# Designing a minibinder for an Imm26 family immunity protein

The target is an Imm26 family immunity protein from Catellatospora, or possibly one domain of it.

Target sequence: MRVPLGDGRFAYGRQLWSVDAEFYDHVETTQQPIGLLELVDKPVAFTVWVSNRCFQRNGRWTLLDTVPLLEREQLRFDVKFQQDVTGGPLTVVARSCAPSVFSKRSATAEECWDLERAAVWSPEHVEDRLRDHFDGRPSRWVESLRPRLRSGVSP

Starting binder: QPQITDINGLTKKKAKKILKDFAEMQKDKPGIFKELRKADKEIDKIDSEDELAEFILNFLADN

Backbone model:
Amino acid sequence: MRVPLGDGRFAYGRQLWSVDAEFYDHVETTQQPIGLLELVDKPVAFTVWVSNRCFQRNGRWTLLDTVPLLEREQLRFDVKFQQDVTGGPLTVVARSCAPSVFSKRSATAEECWDLERAAVWSPEHVEDRLRDHFDGRPSRWVESLRPRLRSGVSP
Amino acid sequence: QPQITDINGLTKKKAKKILKDFAEMQKDKPGIFKELRKADKEIDKIDSEDELAEFILNFLADN
């Protein structure tokens, strides 16, 4: 997928399976993308669950061609954390593609601090994150999703 | 803010409540309550916590 950032730049993402998508550390000012096999070898900036609005043919994002997952890519687990919106116990959740299985365990704030939160991202939220990433600033949405600590303490 | 997904400790009752609360937040979306009613029936057929988690995740992504 090609993602317009609204400022003449274009970023790129790939649907892995179901609702899982990875977004690459690669941005261009042209609408002529690099080769898709070269693109999917770029470093991954982040991997998140996304709304199906991200894949609509008439949406803001341009659907490119399909790059199939390799066997080793199909065996990987995507790791996120879960916490109630008001705080409390943290759980690390690992999700696989085939079979789709959730593995869950208790976790600490330290373990979860740099993990993605279990959440579904809209196209608009992904675009915000991509702009922040390529502008070299922290994502407002990632910061809002960090583990809740007691008494509002931030690391 | 991205839609936080509570997929821990799921029962049929908790799953139905999560989807009901989500549908109320989206009450202006056409057909959302029809989709909720379909989802309630599908949840009754699911006995595994992992399958409930996958079902919730897909419902939130689809709506």

All structures and outcomes here are computed, and none has been checked by experiment.

## Step 1: A53E

Would A53E tighten or loosen the grip on the target?

Prediction: Loosen it.

The binder's Ala53, in helix 3, rests against the target's Phe102. With glutamate, the complex cannot be placed reliably. A long, charged side chain probably fits poorly beside that ring, and the starting design remains the parent.

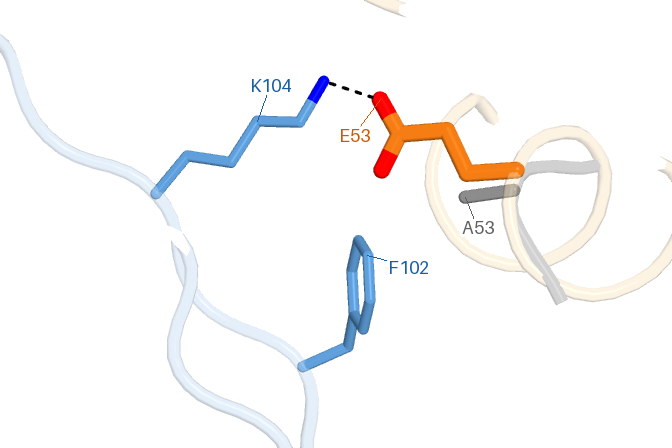
A53E beside the target's Phe102 and Lys104, with the old side chain gray, the new one orange and target residues blue. The close-ups each come from a single predicted structure, whose polar contacts are dashed; the text counts only contacts that most of the models share.

## Step 2: Q3M and K29D

Q3M with K29D: good idea or bad idea for binding?

Prediction: Good idea; affinity rises.

Both sit in binder loops. Met3 keeps the glutamine's backbone hydrogen bond to the target's Val120. Lys29 had no lasting contact, whereas Asp29 forms salt bridges with the target's Arg53 and Arg57. Matching charges is a plausible benefit, though neither mutation is tested alone. Both carry forward into the new parent.

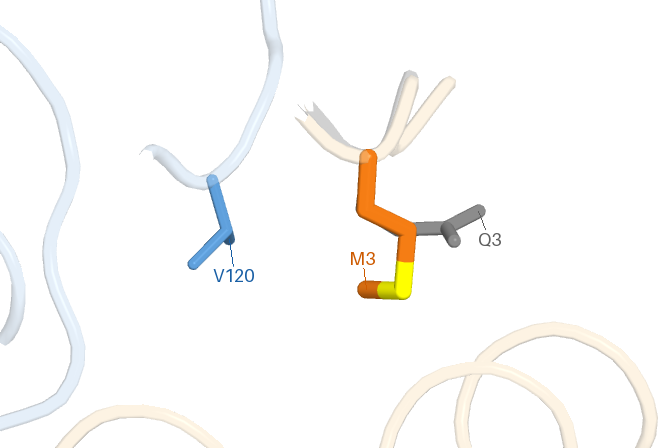
Q3M next to the target's Val120.

## Step 3: I7W and N63H

Is the I7W, N63H variant a stronger or weaker binder than the parent?

Prediction: A weaker one.

The binder's loop residue Ile7 touches the target's Phe102 and makes a backbone hydrogen bond to Gln82. Tryptophan gives these up to lie against Trp49 and Gln82. At the binder's tail, His63 loses the backbone bond to the target's Ser51. Either loss could matter, and the parent stays.

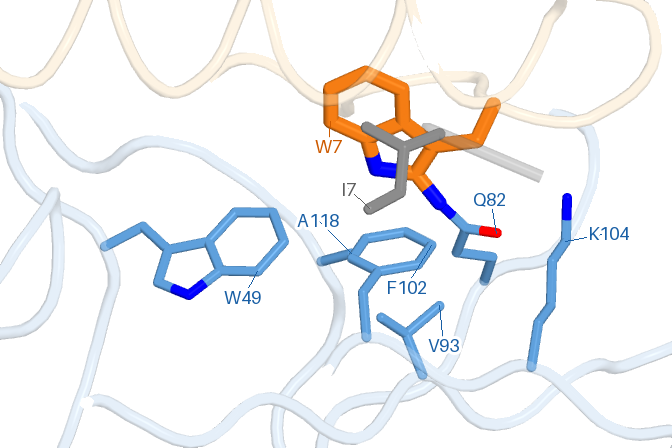
I7W among the target's Trp49, Gln82 and Phe102.

## Step 4: D28L and A53S

Does the D28L, A53S variant gain or lose affinity?

Prediction: Neither; affinity is about the same.

In a binder loop, Leu28 drops the aspartate's backbone bond to the target's Arg57. Ser53 keeps the contact with the target's Phe102 and adds a hydrogen bond to Lys104. Small size may be why serine fits where glutamate struggles. Neither mutation is kept.

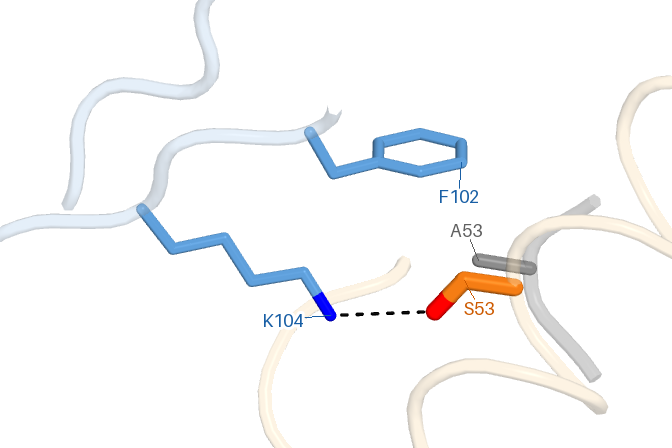
A53S beside the target's Phe102 and Lys104.

## Step 5: I7V and N58E

Are I7V and N58E expected to enhance or reduce affinity?

Prediction: Neither is the expected result for the pair.

The binder's shorter Val7 no longer reaches the target's Phe102 but keeps its backbone bond to Gln82, which may be the more useful contact. In helix 3, Asn58 only grazes the target's Ser18 and Arg95, so Glu58 loses little by making no lasting contact. The parent stands.

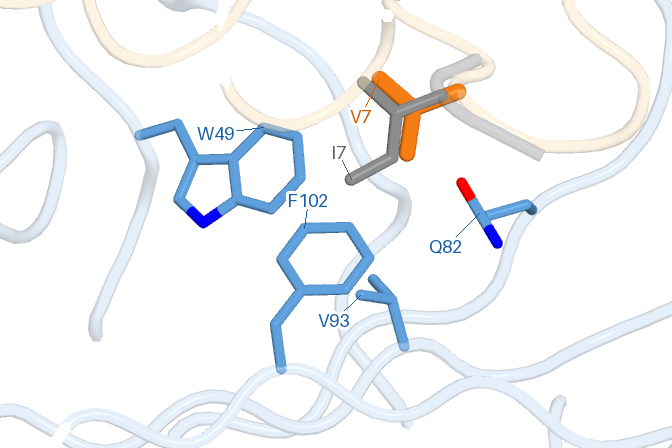
I7V near the target's Trp49, Gln82 and Phe102.

## Step 6: M3W and N8L

Would M3W with N8L tighten or loosen the grip?

Prediction: Loosen it.

The binder's Trp3 preserves the backbone bond to the target's Val120. Leu8, in a loop, trades asparagine's hydrogen bond to the target's Thr91 for contacts with Val93, Phe102 and Lys104. Elsewhere, the binder's Thr5 leaves the target's Trp49. The contacts give no clear cause, and both mutations are dropped.

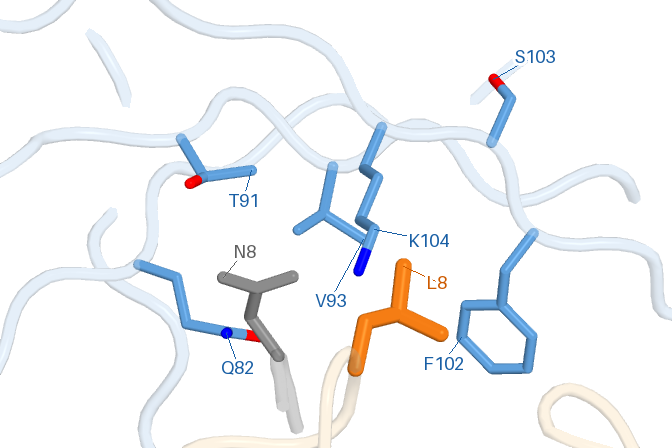
N8L among the target's Thr91, Val93, Phe102 and Lys104.

## Step 7: D50N

Is D50N a good or bad idea for binding?

Prediction: Neither, really. Binding holds steady.

The binder's Asp50, in helix 3, touches the target's Phe102 and forms a salt bridge with Lys104. Neutral asparagine merely brushes the lysine. That bridge seems dispensable, perhaps because the binder's Glu49 can serve the same lysine. The parent is unchanged.

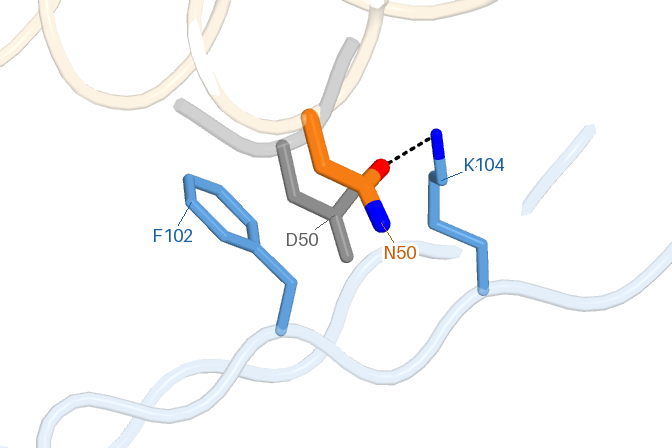
D50N near the target's Phe102 and Lys104.

## Step 8: D29K and L60F

Which better describes the D29K, L60F variant: stronger than the parent, or weaker?

Prediction: Neither; it binds about equally.

Restoring the binder's Lys29 removes the salt bridges to the target's Arg53 and Arg57. In helix 3, Phe60 swaps leucine's backbone bond to the target's Ser51 for one to Asn52 and reaches Val120. A loss and a gain may cancel, or both may be small. Neither is kept.

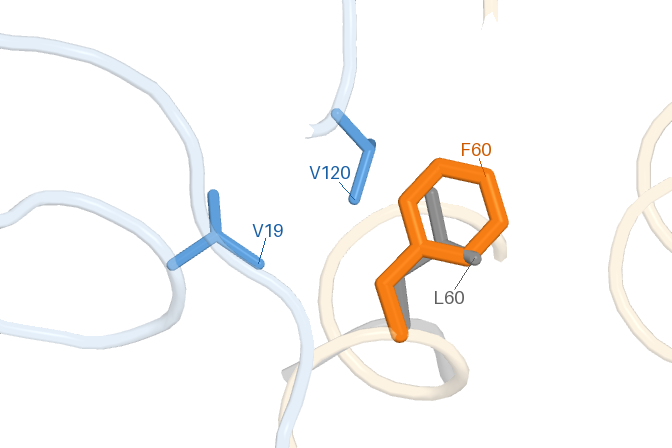
L60F near the target's Val19 and Val120.

## Step 9: E54L and L57Q

Does the E54L, L57Q variant gain or lose affinity?

Prediction: It loses affinity.

Both lie in the binder's helix 3. Leu54 gives up glutamate's salt bridge to the target's Arg95 and hydrogen bond to Ser100. Leu57 nestles against the target's Trp49, Arg95 and Phe102, while Gln57 makes only glancing contact. A polar amide probably suits this aromatic patch poorly, though the two effects are not separated. The parent stays.

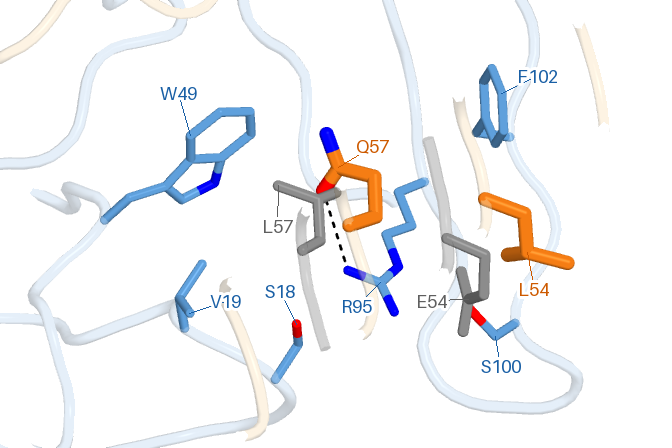
L57Q and E54L facing the target's Trp49, Arg95, Ser100 and Phe102.

## Step 10: L60M

Is L60M expected to enhance or reduce affinity?

Prediction: It is expected to enhance it.

Like phenylalanine before it, the binder's Met60 reaches the target's Val120 and shifts the backbone bond from Ser51 to Asn52. A longer, flexible hydrophobic side chain plausibly covers the valine better than leucine can. This mutation stands alone, so it earns the credit and joins the parent.

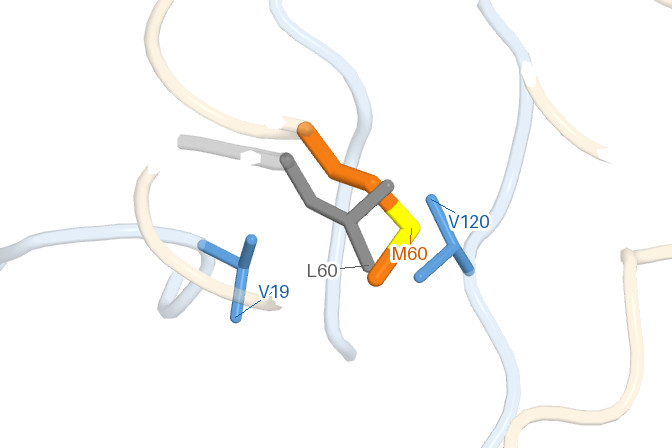
L60M near the target's Val19 and Val120.

## Step 11: P2N and T5G

Would P2N with T5G tighten or loosen the grip?

Prediction: Loosen it considerably.

The binder's Pro2 sits against the target's Trp121, His125, Trp141 and Leu145, and Asn2 leaves this patch. In the binder's strand, Thr5 touches the target's Trp49 and pairs backbones with Ala118, while Gly5 keeps neither interaction. Glycine's flexibility may unsettle the strand just as the patch loses its cover. Both are discarded.

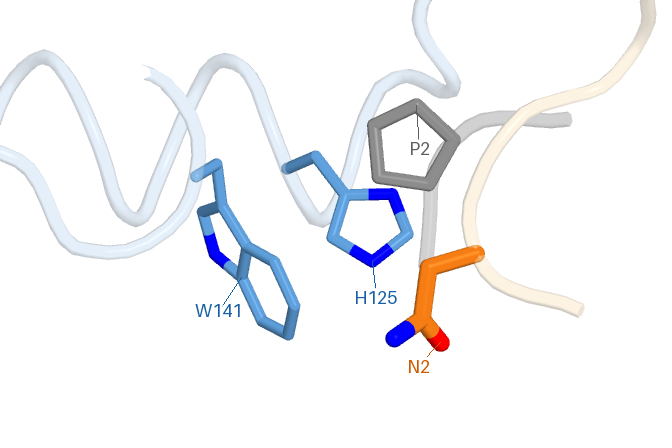
P2N near the target's His125 and Trp141, with the old binder overlaid on the new pose.

## Step 12: L57N and M60S

L57N with M60S: good idea or bad idea?

Prediction: Bad idea; binding drops sharply.

The binder shifts position. Its Asn57 abandons leucine's contacts with the target's Val19, Trp49 and Arg95 and hydrogen-bonds to Val50 and Asn52. Its Ser60 hardly reaches the target's Val120. The new polar bonds apparently cannot replace the hydrophobic packing, and the parent stays.

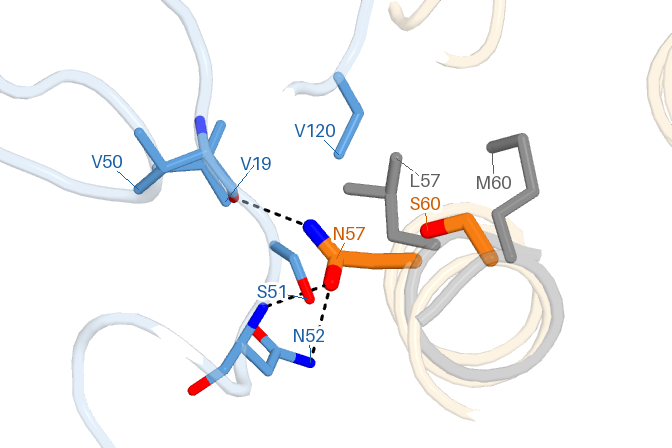
L57N and M60S near the target's Val19, Asn52 and Val120, with the old binder overlaid on the new pose.

## Step 13: Q1W and D6K

Is the Q1W, D6K variant stronger or weaker than the parent?

Prediction: Much weaker.

In the parent, the binder's Gln1 touches the target's Trp141 and Leu145 and hydrogen-bonds to His125 and Ser144. The strand residue Asp6 lies near the target's Asp84, so lysine might seem a natural partner. Yet the variant has no dependable placement, leaving the cause unclear. Neither mutation is kept.

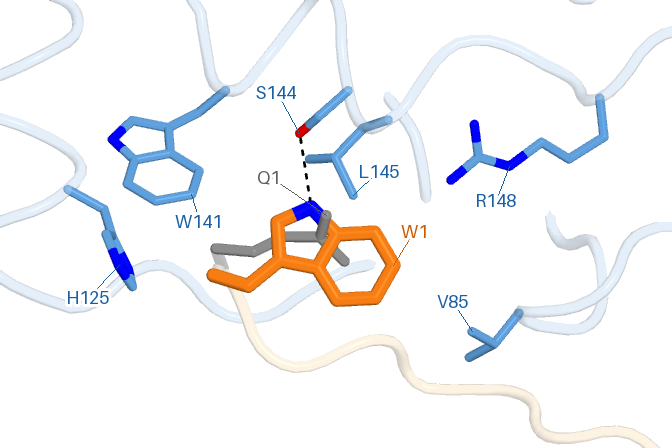
Q1W near the target's His125, Trp141, Ser144 and Leu145.

## Step 14: D6F and L57K

Does the D6F, L57K variant gain or lose affinity?

Prediction: It loses a great deal.

The binder's Phe6 removes the like-charge pairing with the target's Asp84 and touches Gln82. Lys57 still reaches the target's Val19 and Trp49 but brings positive charge close to Arg95, and the binder shifts. That repulsion is a likely contributor, though Phe6 may share the blame. The parent stands.

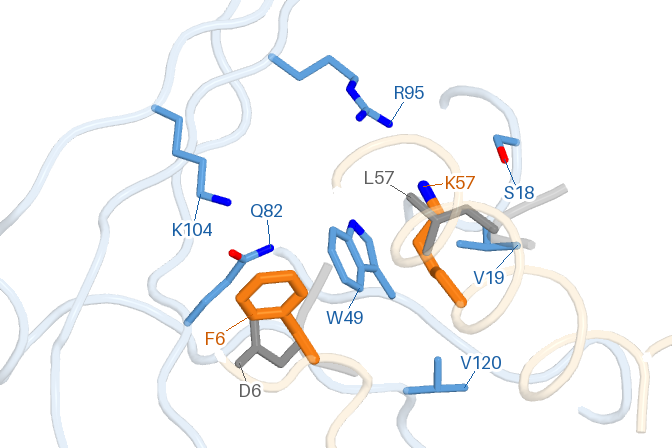
L57K and D6F with the target's Val19, Trp49, Gln82 and Arg95.

## Step 15: D6N and E54L

Are D6N and E54L expected to enhance or reduce affinity?

Prediction: Together, they are expected to do neither.

The binder's Asn6 turns the like-charge pairing with the target's Asp84 into a hydrogen bond. Glu54 only skims the target's Ser100 and Phe102 in this parent, and Leu54 settles against Phe102. Tolerance of E54L here points toward L57Q as the problem in step 9, although the backgrounds differ. Neither is adopted.

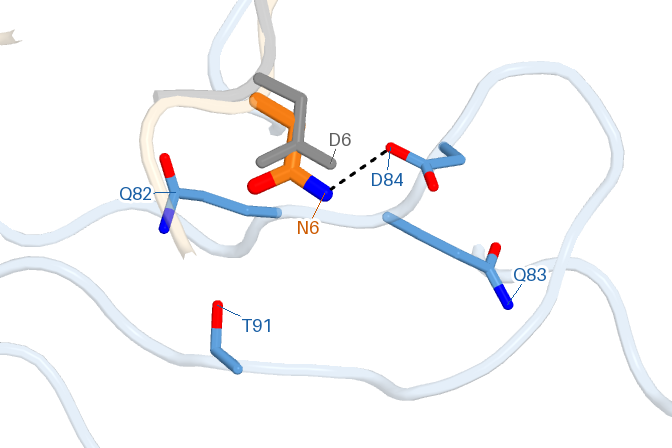
D6N near the target's Gln82 and Asp84.

## Step 16: D62H

Would D62H tighten or loosen the grip?

Prediction: Neither, likely.

At the end of the binder's helix 3, aspartate and histidine alike just brush the target's Asn52. So peripheral a position probably has little influence, and the parent is retained.

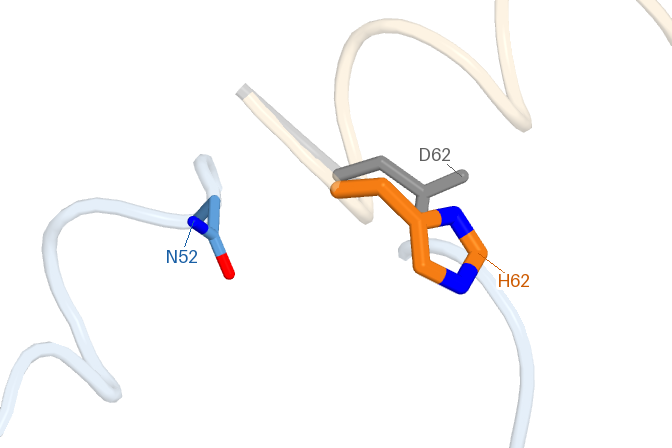
D62H beside the target's Asn52.

## Step 17: P2Y and D21E

Are P2Y and D21E a good or bad idea for binding?

Prediction: Good idea; affinity rises.

Neither new side chain makes lasting contact. Position 21, in the binder's helix 1, had none before, and Tyr2 gives up proline's site. Instead the binder shifts, and its Ile4 takes over the target's Trp121, His125, Trp141 and Leu145. Its strand slides along, pairing Thr5 with the target's Val120 and Ile7 with Ala118.

Unlike in step 11, the patch gets a replacement hydrophobic occupant, which may explain the gain. Neither mutation can be credited alone, and both enter the parent.

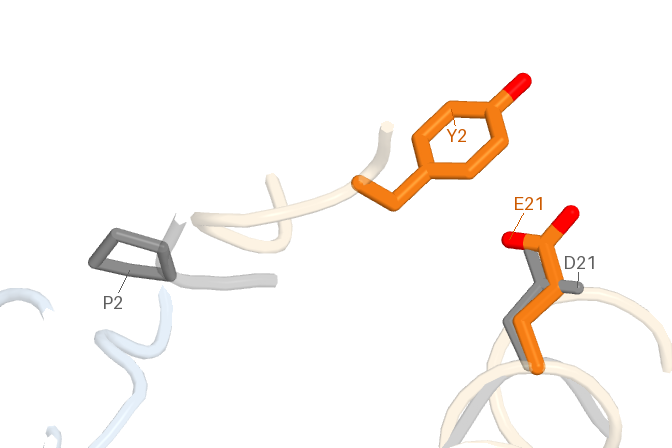
P2Y and D21E, with the old binder overlaid on the new pose and no target residue close enough to draw.

## Step 18: E49P

Is the E49P variant stronger or weaker than the parent?

Prediction: Far weaker.

Proline removes the salt bridge from the binder's Glu49 to the target's Lys104, and the binder's Ile7 loses its hold on the target's Ala118 and Val120. Losing a bridge to this lysine is harmless in step 7, so proline may also be distorting helix 3. The parent stays.

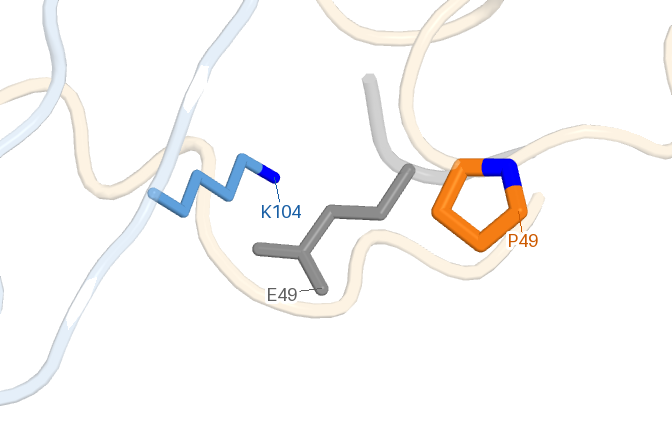
E49P near the target's Lys104.

## Step 19: D50Q and L57S

Does the D50Q, L57S variant gain or lose affinity?

Prediction: It loses affinity heavily.

No reliable placement emerges. In the parent, the binder's Asp50 pairs with the target's Lys104, and Leu57 contacts the target's Val19, Trp49, Arg95 and Phe102. Since D50N is tolerated earlier, small, polar Ser57 is the likelier culprit. Both are dropped.

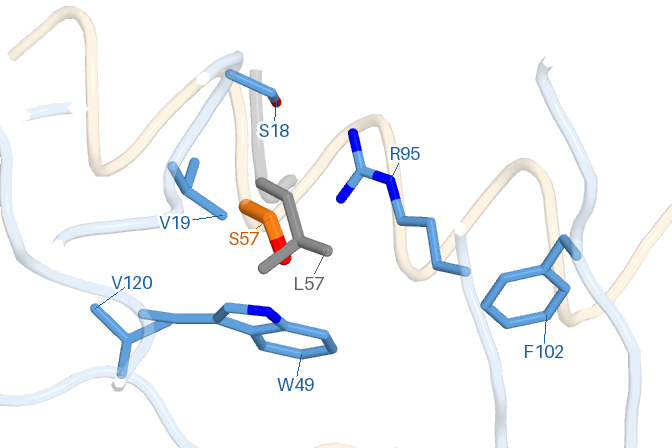
L57S facing the target's Val19, Trp49, Arg95 and Phe102.

## What this target wants from a binder

The best design comes from step 17 and carries P2Y, Q3M, D21E, K29D and L60M. It is predicted to bind far better than the start, with a confidently modelled interface.

Final binder: QYMITDINGLTKKKAKKILKEFAEMQKDDPGIFKELRKADKEIDKIDSEDELAEFILNFMADN

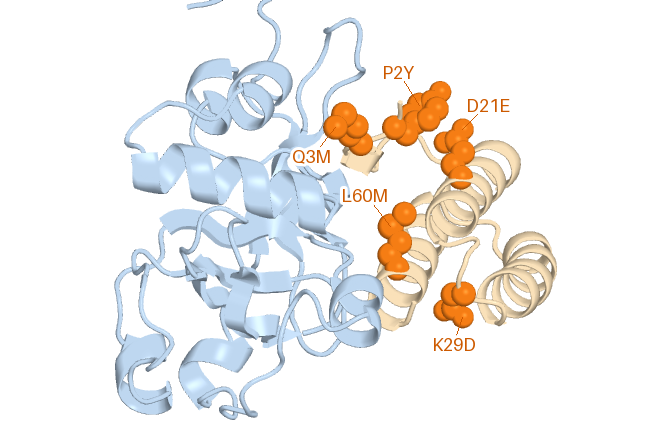
The final complex, with the target pale blue, the binder pale orange and side chains changed from the start as orange spheres.

The predictions favor a binder strand that pairs with the target's Ala118 and Val120, with a hydrophobic residue, here Ile4, covering the target's Trp121, His125, Trp141 and Leu145. On helix 3, they favor leucine at 57 against the target's Val19 and Trp49, methionine at 60 against Val120, and a small residue at 53 against Phe102.

Acidic binder residues complement the target's positive charges: Asp6 meets Arg117, Asp29 meets Arg57, Glu49 and Asp50 meet Lys104, and Glu54 meets Arg95. Several appear individually replaceable, and binder positions 58 and 62 also look tolerant.

The predictions argue against glutamate at binder position 53 and proline at 49. They also disfavor glycine at 5 and polar or charged residues at 57, although those are only tested alongside other mutations.